Fitting a minibinder to a stress-response A/B barrel protein

How does a small helical protein hold a surface where greasy side chains sit right beside charges and exposed backbone? That is the problem posed by our target, a bacterial stress-response A/B barrel domain-containing protein. The site spans a helix and a nearby strand, and covering its hydrocarbon risks taking water away from its polar groups.

Here is the target: MNKSNRRKFIGTAAVLAVGTAATAMPLSNMKKNYPVVHHVFFWLKNPDSKEDRDKLAAGVKALSKIPTVKELHVGIVASTEKRDVIDSSWGVSELMFFSDLEGQATYQTHPIHLEFIKNYSHLWEKVVVYDAVEA

And here is our starting binder, 74 residues long: SRANQEYLMNILRAVLRKLRKDGDKEGEREFLDKFRAAEEAFENRSSSFDDKFMEAIEAAVDVAKEAMERKAQQ

Predicted starting complex, target first:
Amino acid sequence: MNKSNRRKFIGTAAVLAVGTAATAMPLSNMKKNYPVVHHVFFWLKNPDSKEDRDKLAAGVKALSKIPTVKELHVGIVASTEKRDVIDSSWGVSELMFFSDLEGQATYQTHPIHLEFIKNYSHLWEKVVVYDAVEA
Amino acid sequence: SRANQEYLMNILRAVLRKLRKDGDKEGEREFLDKFRAAEEAFENRSSSFDDKFMEAIEAAVDVAKEAMERKAQQ
């Protein structure tokens, strides 16, 4: 039964190849589902206040409860090697991902976002926004 | 700063556009008074008006939040 044995062997090899390919999948594929980025940097009124920074960061983290927000990273300045191209003057960063532009627009007027503005806007003096779409 | 004040005003402008798009006449009517107060404070601002501008922003946000919450419950 040569056809039966060849099918068994081919099936076994295909399973191994599929398993290997799945484990080797590059991380860049994880971002293709959320092509819209809303990237925000906040400058605190009191840049030396860890308390104010931590309050603002917690406020930003709560924005992930908004249904159209697919992924959220909240950051502070990293201790990477110093280079002239690095802007380390900001206090808190918000990196937010949406499925489409409508999701970002819905976020802007959502009650949770409006509550964030009300409760936390006194902590910052400057905001810079970079809105982007996957190239 | 002026850039931050413009950022906050743009949030209020987005709320007004959404209230109109949704046909929320009650929400729009309640919001317009606070929105116009924030616009006036924004146009007339000096360092002393920054505090008044933030008060106007907070009042407009309170009304906007209530309107958006009522719509979400319908």

Nothing here has been measured; every structure and every outcome is a prediction.

At the start, the binder's first helix runs from target Trp124 and the strand across to Thr109, while its third helix meets target Pro111, Leu114, Glu115 and Lys118. Residues numbered above 100 are always the target's, and edits are always in the binder. Each round begins from the best design so far, which we call the reference.

We begin with K18I in the first helix, and the predicted verdict is reduced binding. Lysine and isoleucine both lie against Thr109, and the third helix even gains contacts, so the contacts do not explain the loss. We keep Lys18.

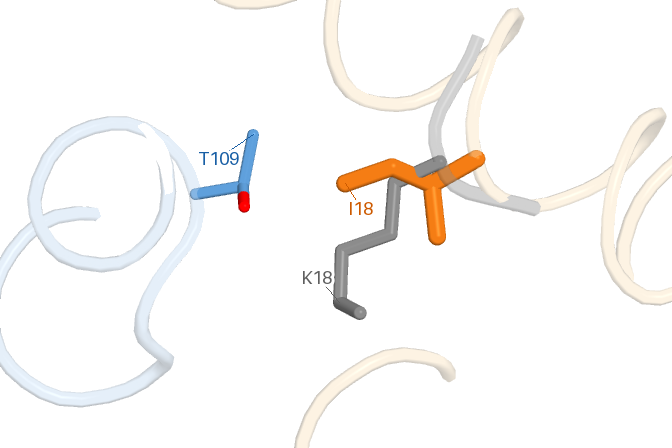
K18I beside target Thr109, with the old side chain in gray, the new one in orange and target residues in blue. Dashes in these pictures mark polar contacts in a single prediction; the description keeps to bonds found in a majority of the models.

Round two combines M54L, V61I and K65E in the third helix. Our model suggests that they hardly affect recognition, so the reference stands. Ile61 reaches beyond Leu114 to Ile117 and Lys118, while position 54 loses a faint contact with Ser121. Glu65 replaces a salt bridge to Glu115 with neighboring negative charges. Gains and losses may be cancelling.

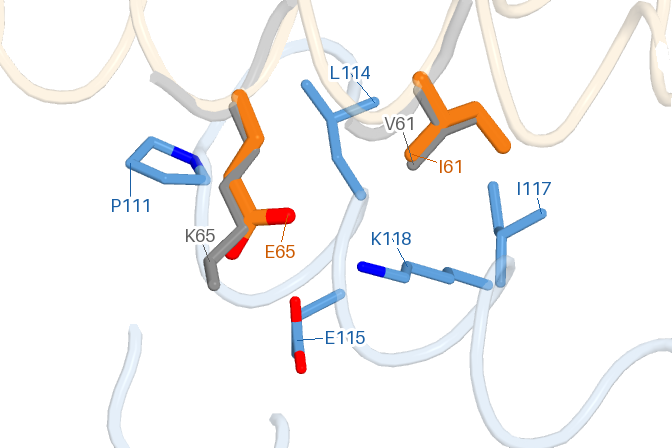
K65E and V61I with target Pro111, Leu114, Glu115, Ile117 and Lys118.

Under Q5E, V61I and E66Q, the computed affinity moves upward, and all three enter the reference. Positions 5 and 66 have no lasting contact with the target before or after. Ile61, one carbon larger than valine, again adds Ile117 and Lys118. That is a plausible contribution, though this round does not isolate it.

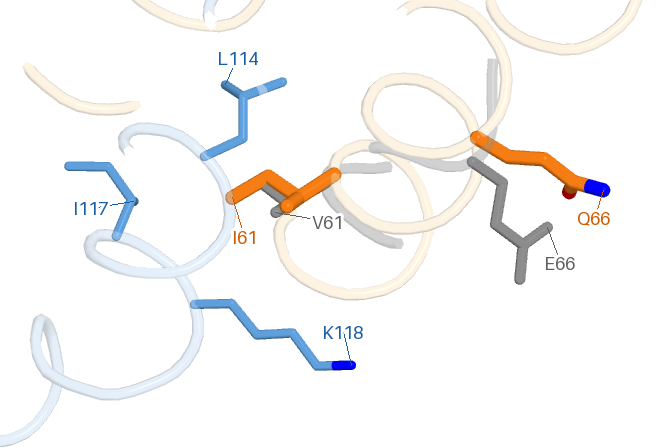
V61I and E66Q, shown with target Leu114, Ile117 and Lys118.

If you now make R45G and M68L, predicted binding goes up, and we carry both forward. Binder position 45 is in a loop that does not engage the target. In the third helix, Met68 touches Thr109 and Pro111, whereas Leu68 retains Pro111. The less flexible leucine may suit the proline ring, or glycine may ease the loop; we cannot separate them.

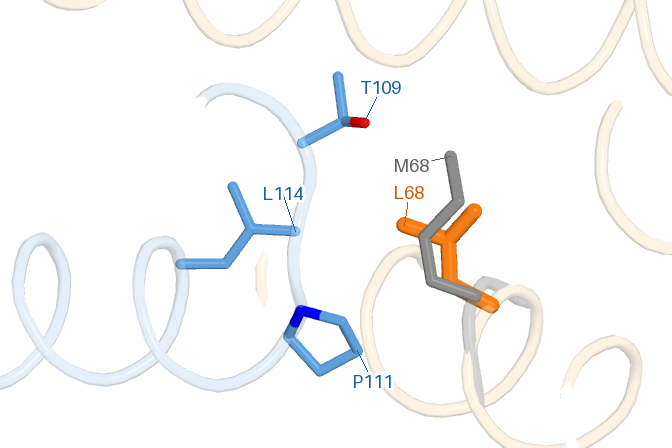
M68L with target Thr109, Pro111 and Leu114.

Round five brings N4L, F49I and E58D. All told, this variant is predicted to bind far more weakly, and we discard it. Asn4, early in the first helix, hydrogen-bonds to Trp124; leucine touches that residue but has no polar side-chain group to offer. In the third helix, the shorter Asp58 only grazes Lys118, and position 49 loses a marginal contact with target Lys45. Any of these could contribute.

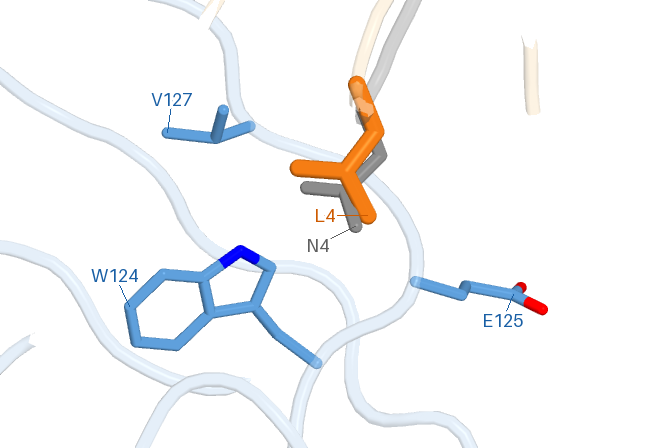
N4L with target Trp124, Glu125 and Val127.

The computed verdict on N4V, K18H and F49Q is greatly reduced binding, so none is kept. His18 still meets Thr109, and Gln49 loses the faint touch on target Lys45. Val4 rests against Trp124 and Glu125 without the hydrogen bond. We may suspect that bond matters, although position 49 changes in both rounds too.

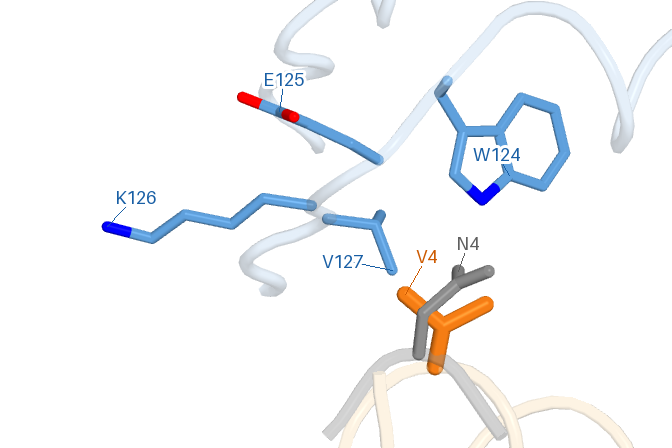
N4V with target Trp124, Glu125, Lys126 and Val127.

Next come K25E, R36E and I61V. Our model suggests that they hinder recognition, and the reference holds. Val61 keeps Leu114 but gives up Ile117 and Lys118. The other edits sit in the second helix, off the interface, yet they make the binder considerably more negative, so the cost could lie in either charge or packing.

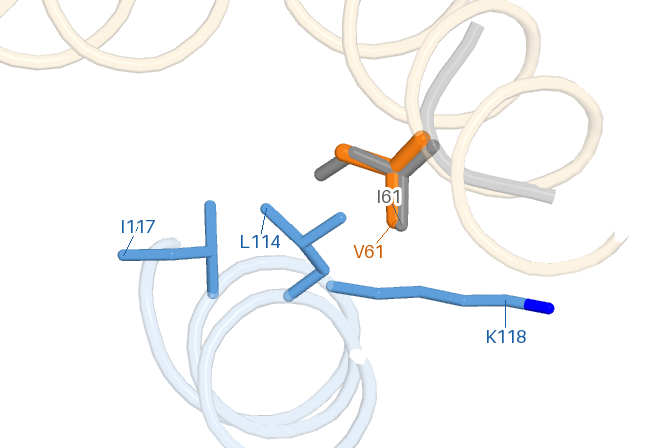
I61V with target Leu114, Ile117 and Lys118.

Under N4D and V15S, the expected affinity moves sharply downward, and we drop both. Asp4 trades the bond to Trp124 for one to the Val127 backbone and lies against Lys126. Further along the first helix, small, polar Ser15 scarcely reaches Leu114, which valine covers. A polar link and a hydrophobic contact are disturbed together, and either could be responsible.

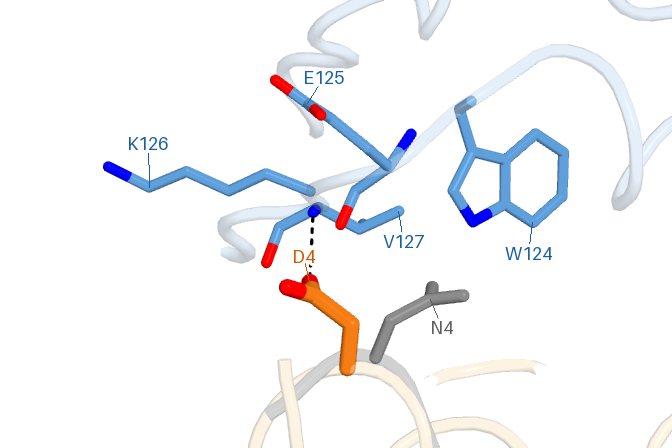
N4D with target Trp124, Glu125, Lys126 and Val127.

If you make A64T alone, modelled binding goes up, giving us a new reference. Alanine in this third-helix position only brushes Leu114, while threonine settles against both Pro111 and Leu114, perhaps filling spare room. The neighbors adjust as well: binder Val15, Phe53 and Met54 gain contacts, while Ile61 leaves Ile117 and Asp62 loses its salt bridge to Lys118. The benefit may involve that wider shift.

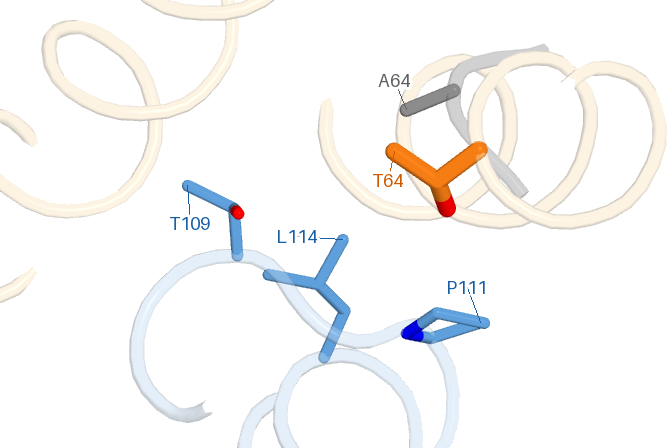
A64T with target Thr109, Pro111 and Leu114, the old binder overlaid on the new pose.

Round ten is N4H. All told, this variant is expected to bind about as before, so Asn4 stays. Histidine preserves the hydrogen bond to Trp124 and adds bonds to the backbone of Ser121 and Trp124, while binder Ser1 loses its bond to the Glu125 backbone. A larger residue seems acceptable here when the link to Trp124 survives.

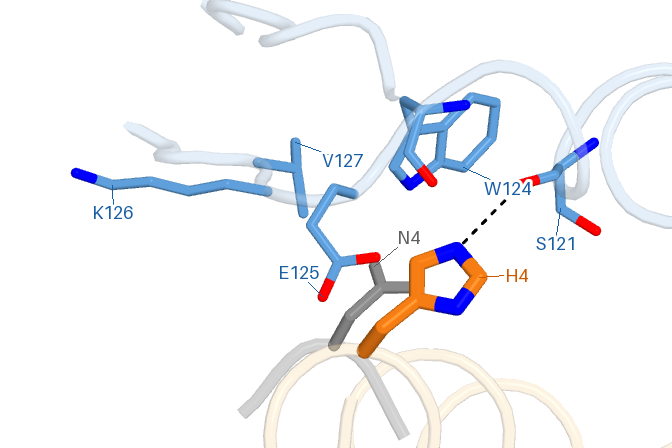
N4H with target Ser121 and Trp124 through Val127.

For K18R, A60Y and K65Y, the predicted verdict is much weaker binding, and we keep the reference. Arg18 still touches Thr109, and Tyr60, in the third helix, bonds to the Thr109 backbone and leans on Leu114. But Tyr65 gives up Pro111 and the salt bridge to Glu115, and binder Val15, Ile57 and Ile61 all lose contacts. Lost charge pairing and crowding by the new rings are both plausible causes.

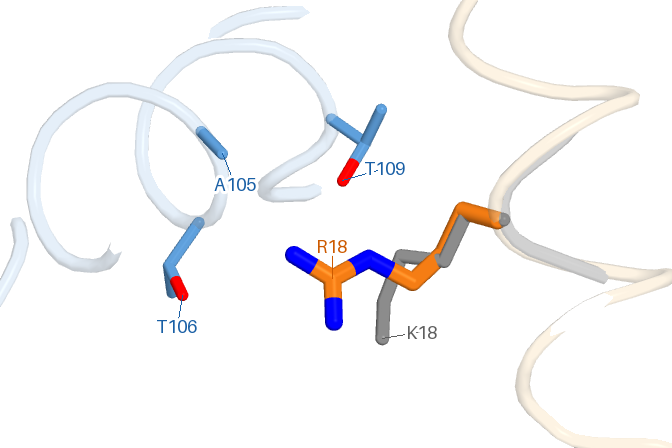
K18R with target Ala105, Thr106 and Thr109.

Now take E5Q with T64A. Our model suggests that recognition is essentially unaffected, and neither is adopted. Position 5 remains off the target, and Ala64 keeps Pro111 but loses Leu114. After round nine you might expect a penalty. The contacts do not explain its absence, so we should be cautious about calling threonine essential.

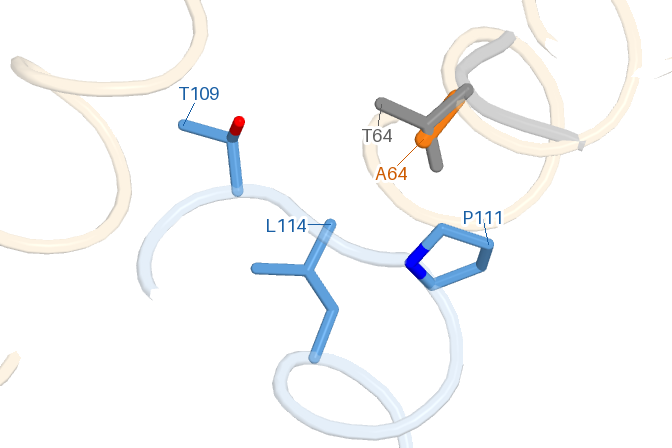
T64A with target Thr109, Pro111 and Leu114.

Under Y7F, in the first helix, the computed affinity scarcely moves, and Tyr7 remains. Phenylalanine keeps Val127 and picks up Ile117 as binder Ile11 lets go of it. The tyrosine hydroxyl appears dispensable on this hydrophobic patch.

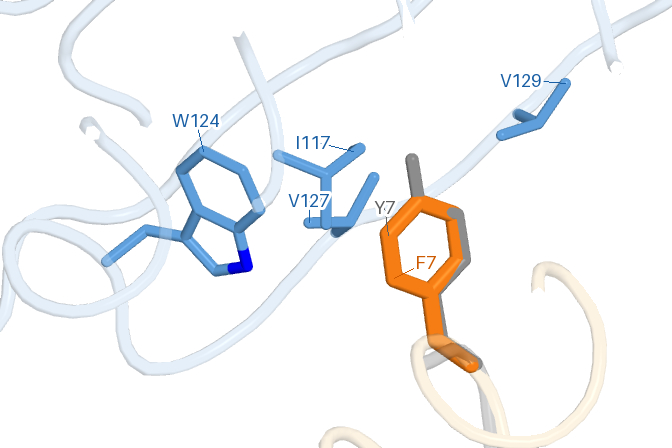
Y7F with target Ile117, Trp124, Val127 and Val129.

If you make N4Q, T64A and Q66K, predicted binding goes down steeply, and we set them aside. Gln4 carries the same amide as asparagine one carbon further out, and it bonds to the Ser121 backbone instead of Trp124. Ala64 loosens its hold on the target helix, and Lys66 makes no lasting contact. Since T64A is tolerated in round twelve, suspicion falls on position 4.

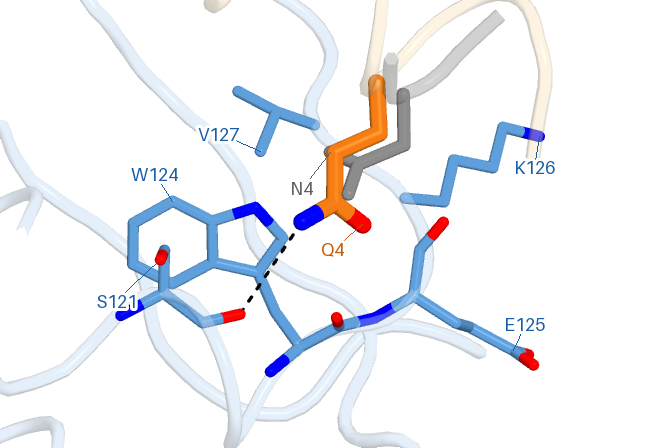
N4Q with target Ser121 and Trp124 through Val127.

The modelled verdict on A14Q, V15H and T64V is a large loss of binding, leaving the reference unchanged. Position 14 stays at the fringe, near Gln108 and Thr109. His15 and Val64 both lose Leu114, and the start of the binder gives up contacts with Glu125 and Val127. Uncovering that leucine may be costly, though no single edit can take the blame.

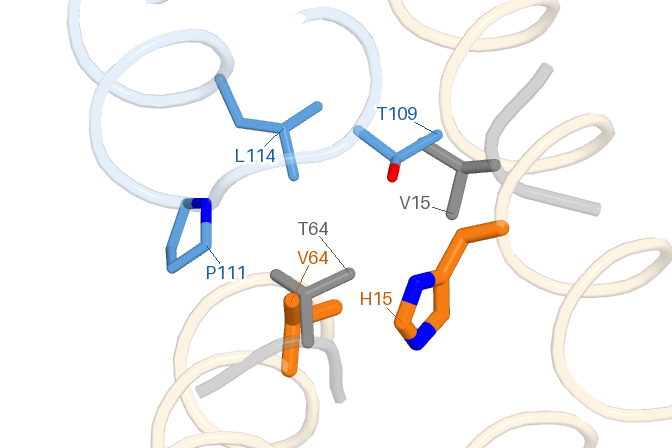
T64V and V15H with target Thr109, Pro111 and Leu114.

With T64N, our model suggests little effect on recognition, so we retain Thr64. Asparagine stays against Pro111 and exchanges the Leu114 contact for a hydrogen bond to the Thr109 backbone, apparently an even trade.

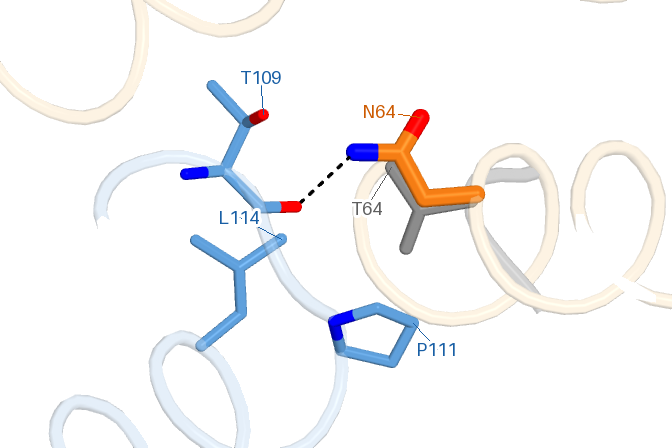
T64N with target Thr109, Pro111 and Leu114.

Under I61V alone, the predicted affinity holds roughly level, and Ile61 stays. Valine keeps Leu114 and Glu115 but loses Lys118, and binder Glu58 loses its salt bridge to that lysine. In this background the extra carbon seems to matter little, which cautions us against crediting position 61 for rounds three and seven.

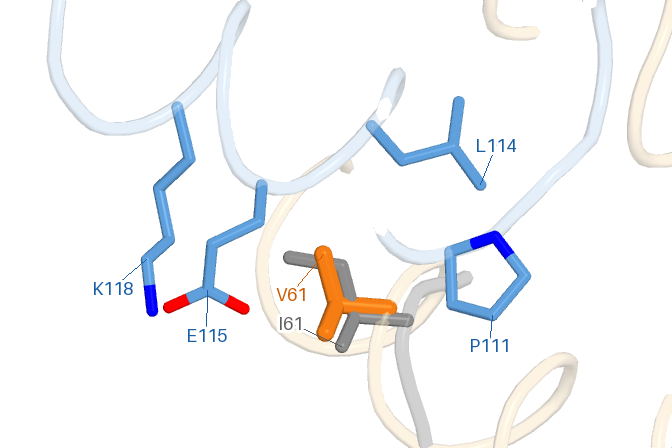
I61V with target Pro111, Leu114, Glu115 and Lys118.

The best design overall is therefore the one from round nine. It carries Q5E, R45G, V61I, A64T, E66Q and M68L, and is predicted to bind far better than the start.

Here is its sequence: SRANEEYLMNILRAVLRKLRKDGDKEGEREFLDKFRAAEEAFENGSSSFDDKFMEAIEAAIDVTKQALERKAQQ

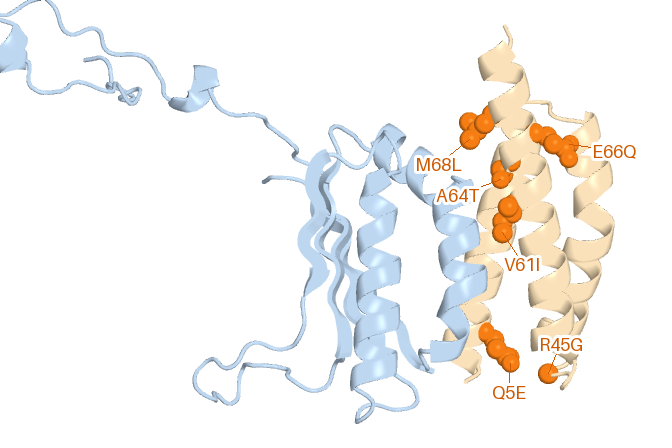
The whole final complex, with the target in pale blue, the binder in pale orange and the side chains that differ from the start as orange spheres.

So what does this target want? At the strand end, the predictions favor a side chain at binder position 4 that hydrogen-bonds to Trp124, either asparagine or histidine, and accept tyrosine or phenylalanine at 7 against Val127. Along the target helix they favor hydrophobic cover for Leu114, from valine at 15 and isoleucine or valine at 61. Beside Pro111 they favor a compact residue such as threonine or asparagine at 64, and the best design has leucine at 68. Lysines suit the edges, at 65 opposite Glu115 and at 18 against Thr109.

The same predictions argue against isoleucine at 18. With less certainty about cause, because the edits come in groups, they also warn against leucine, valine, aspartate or glutamine at 4, serine or histidine at 15, and tyrosines placed together at 60 and 65.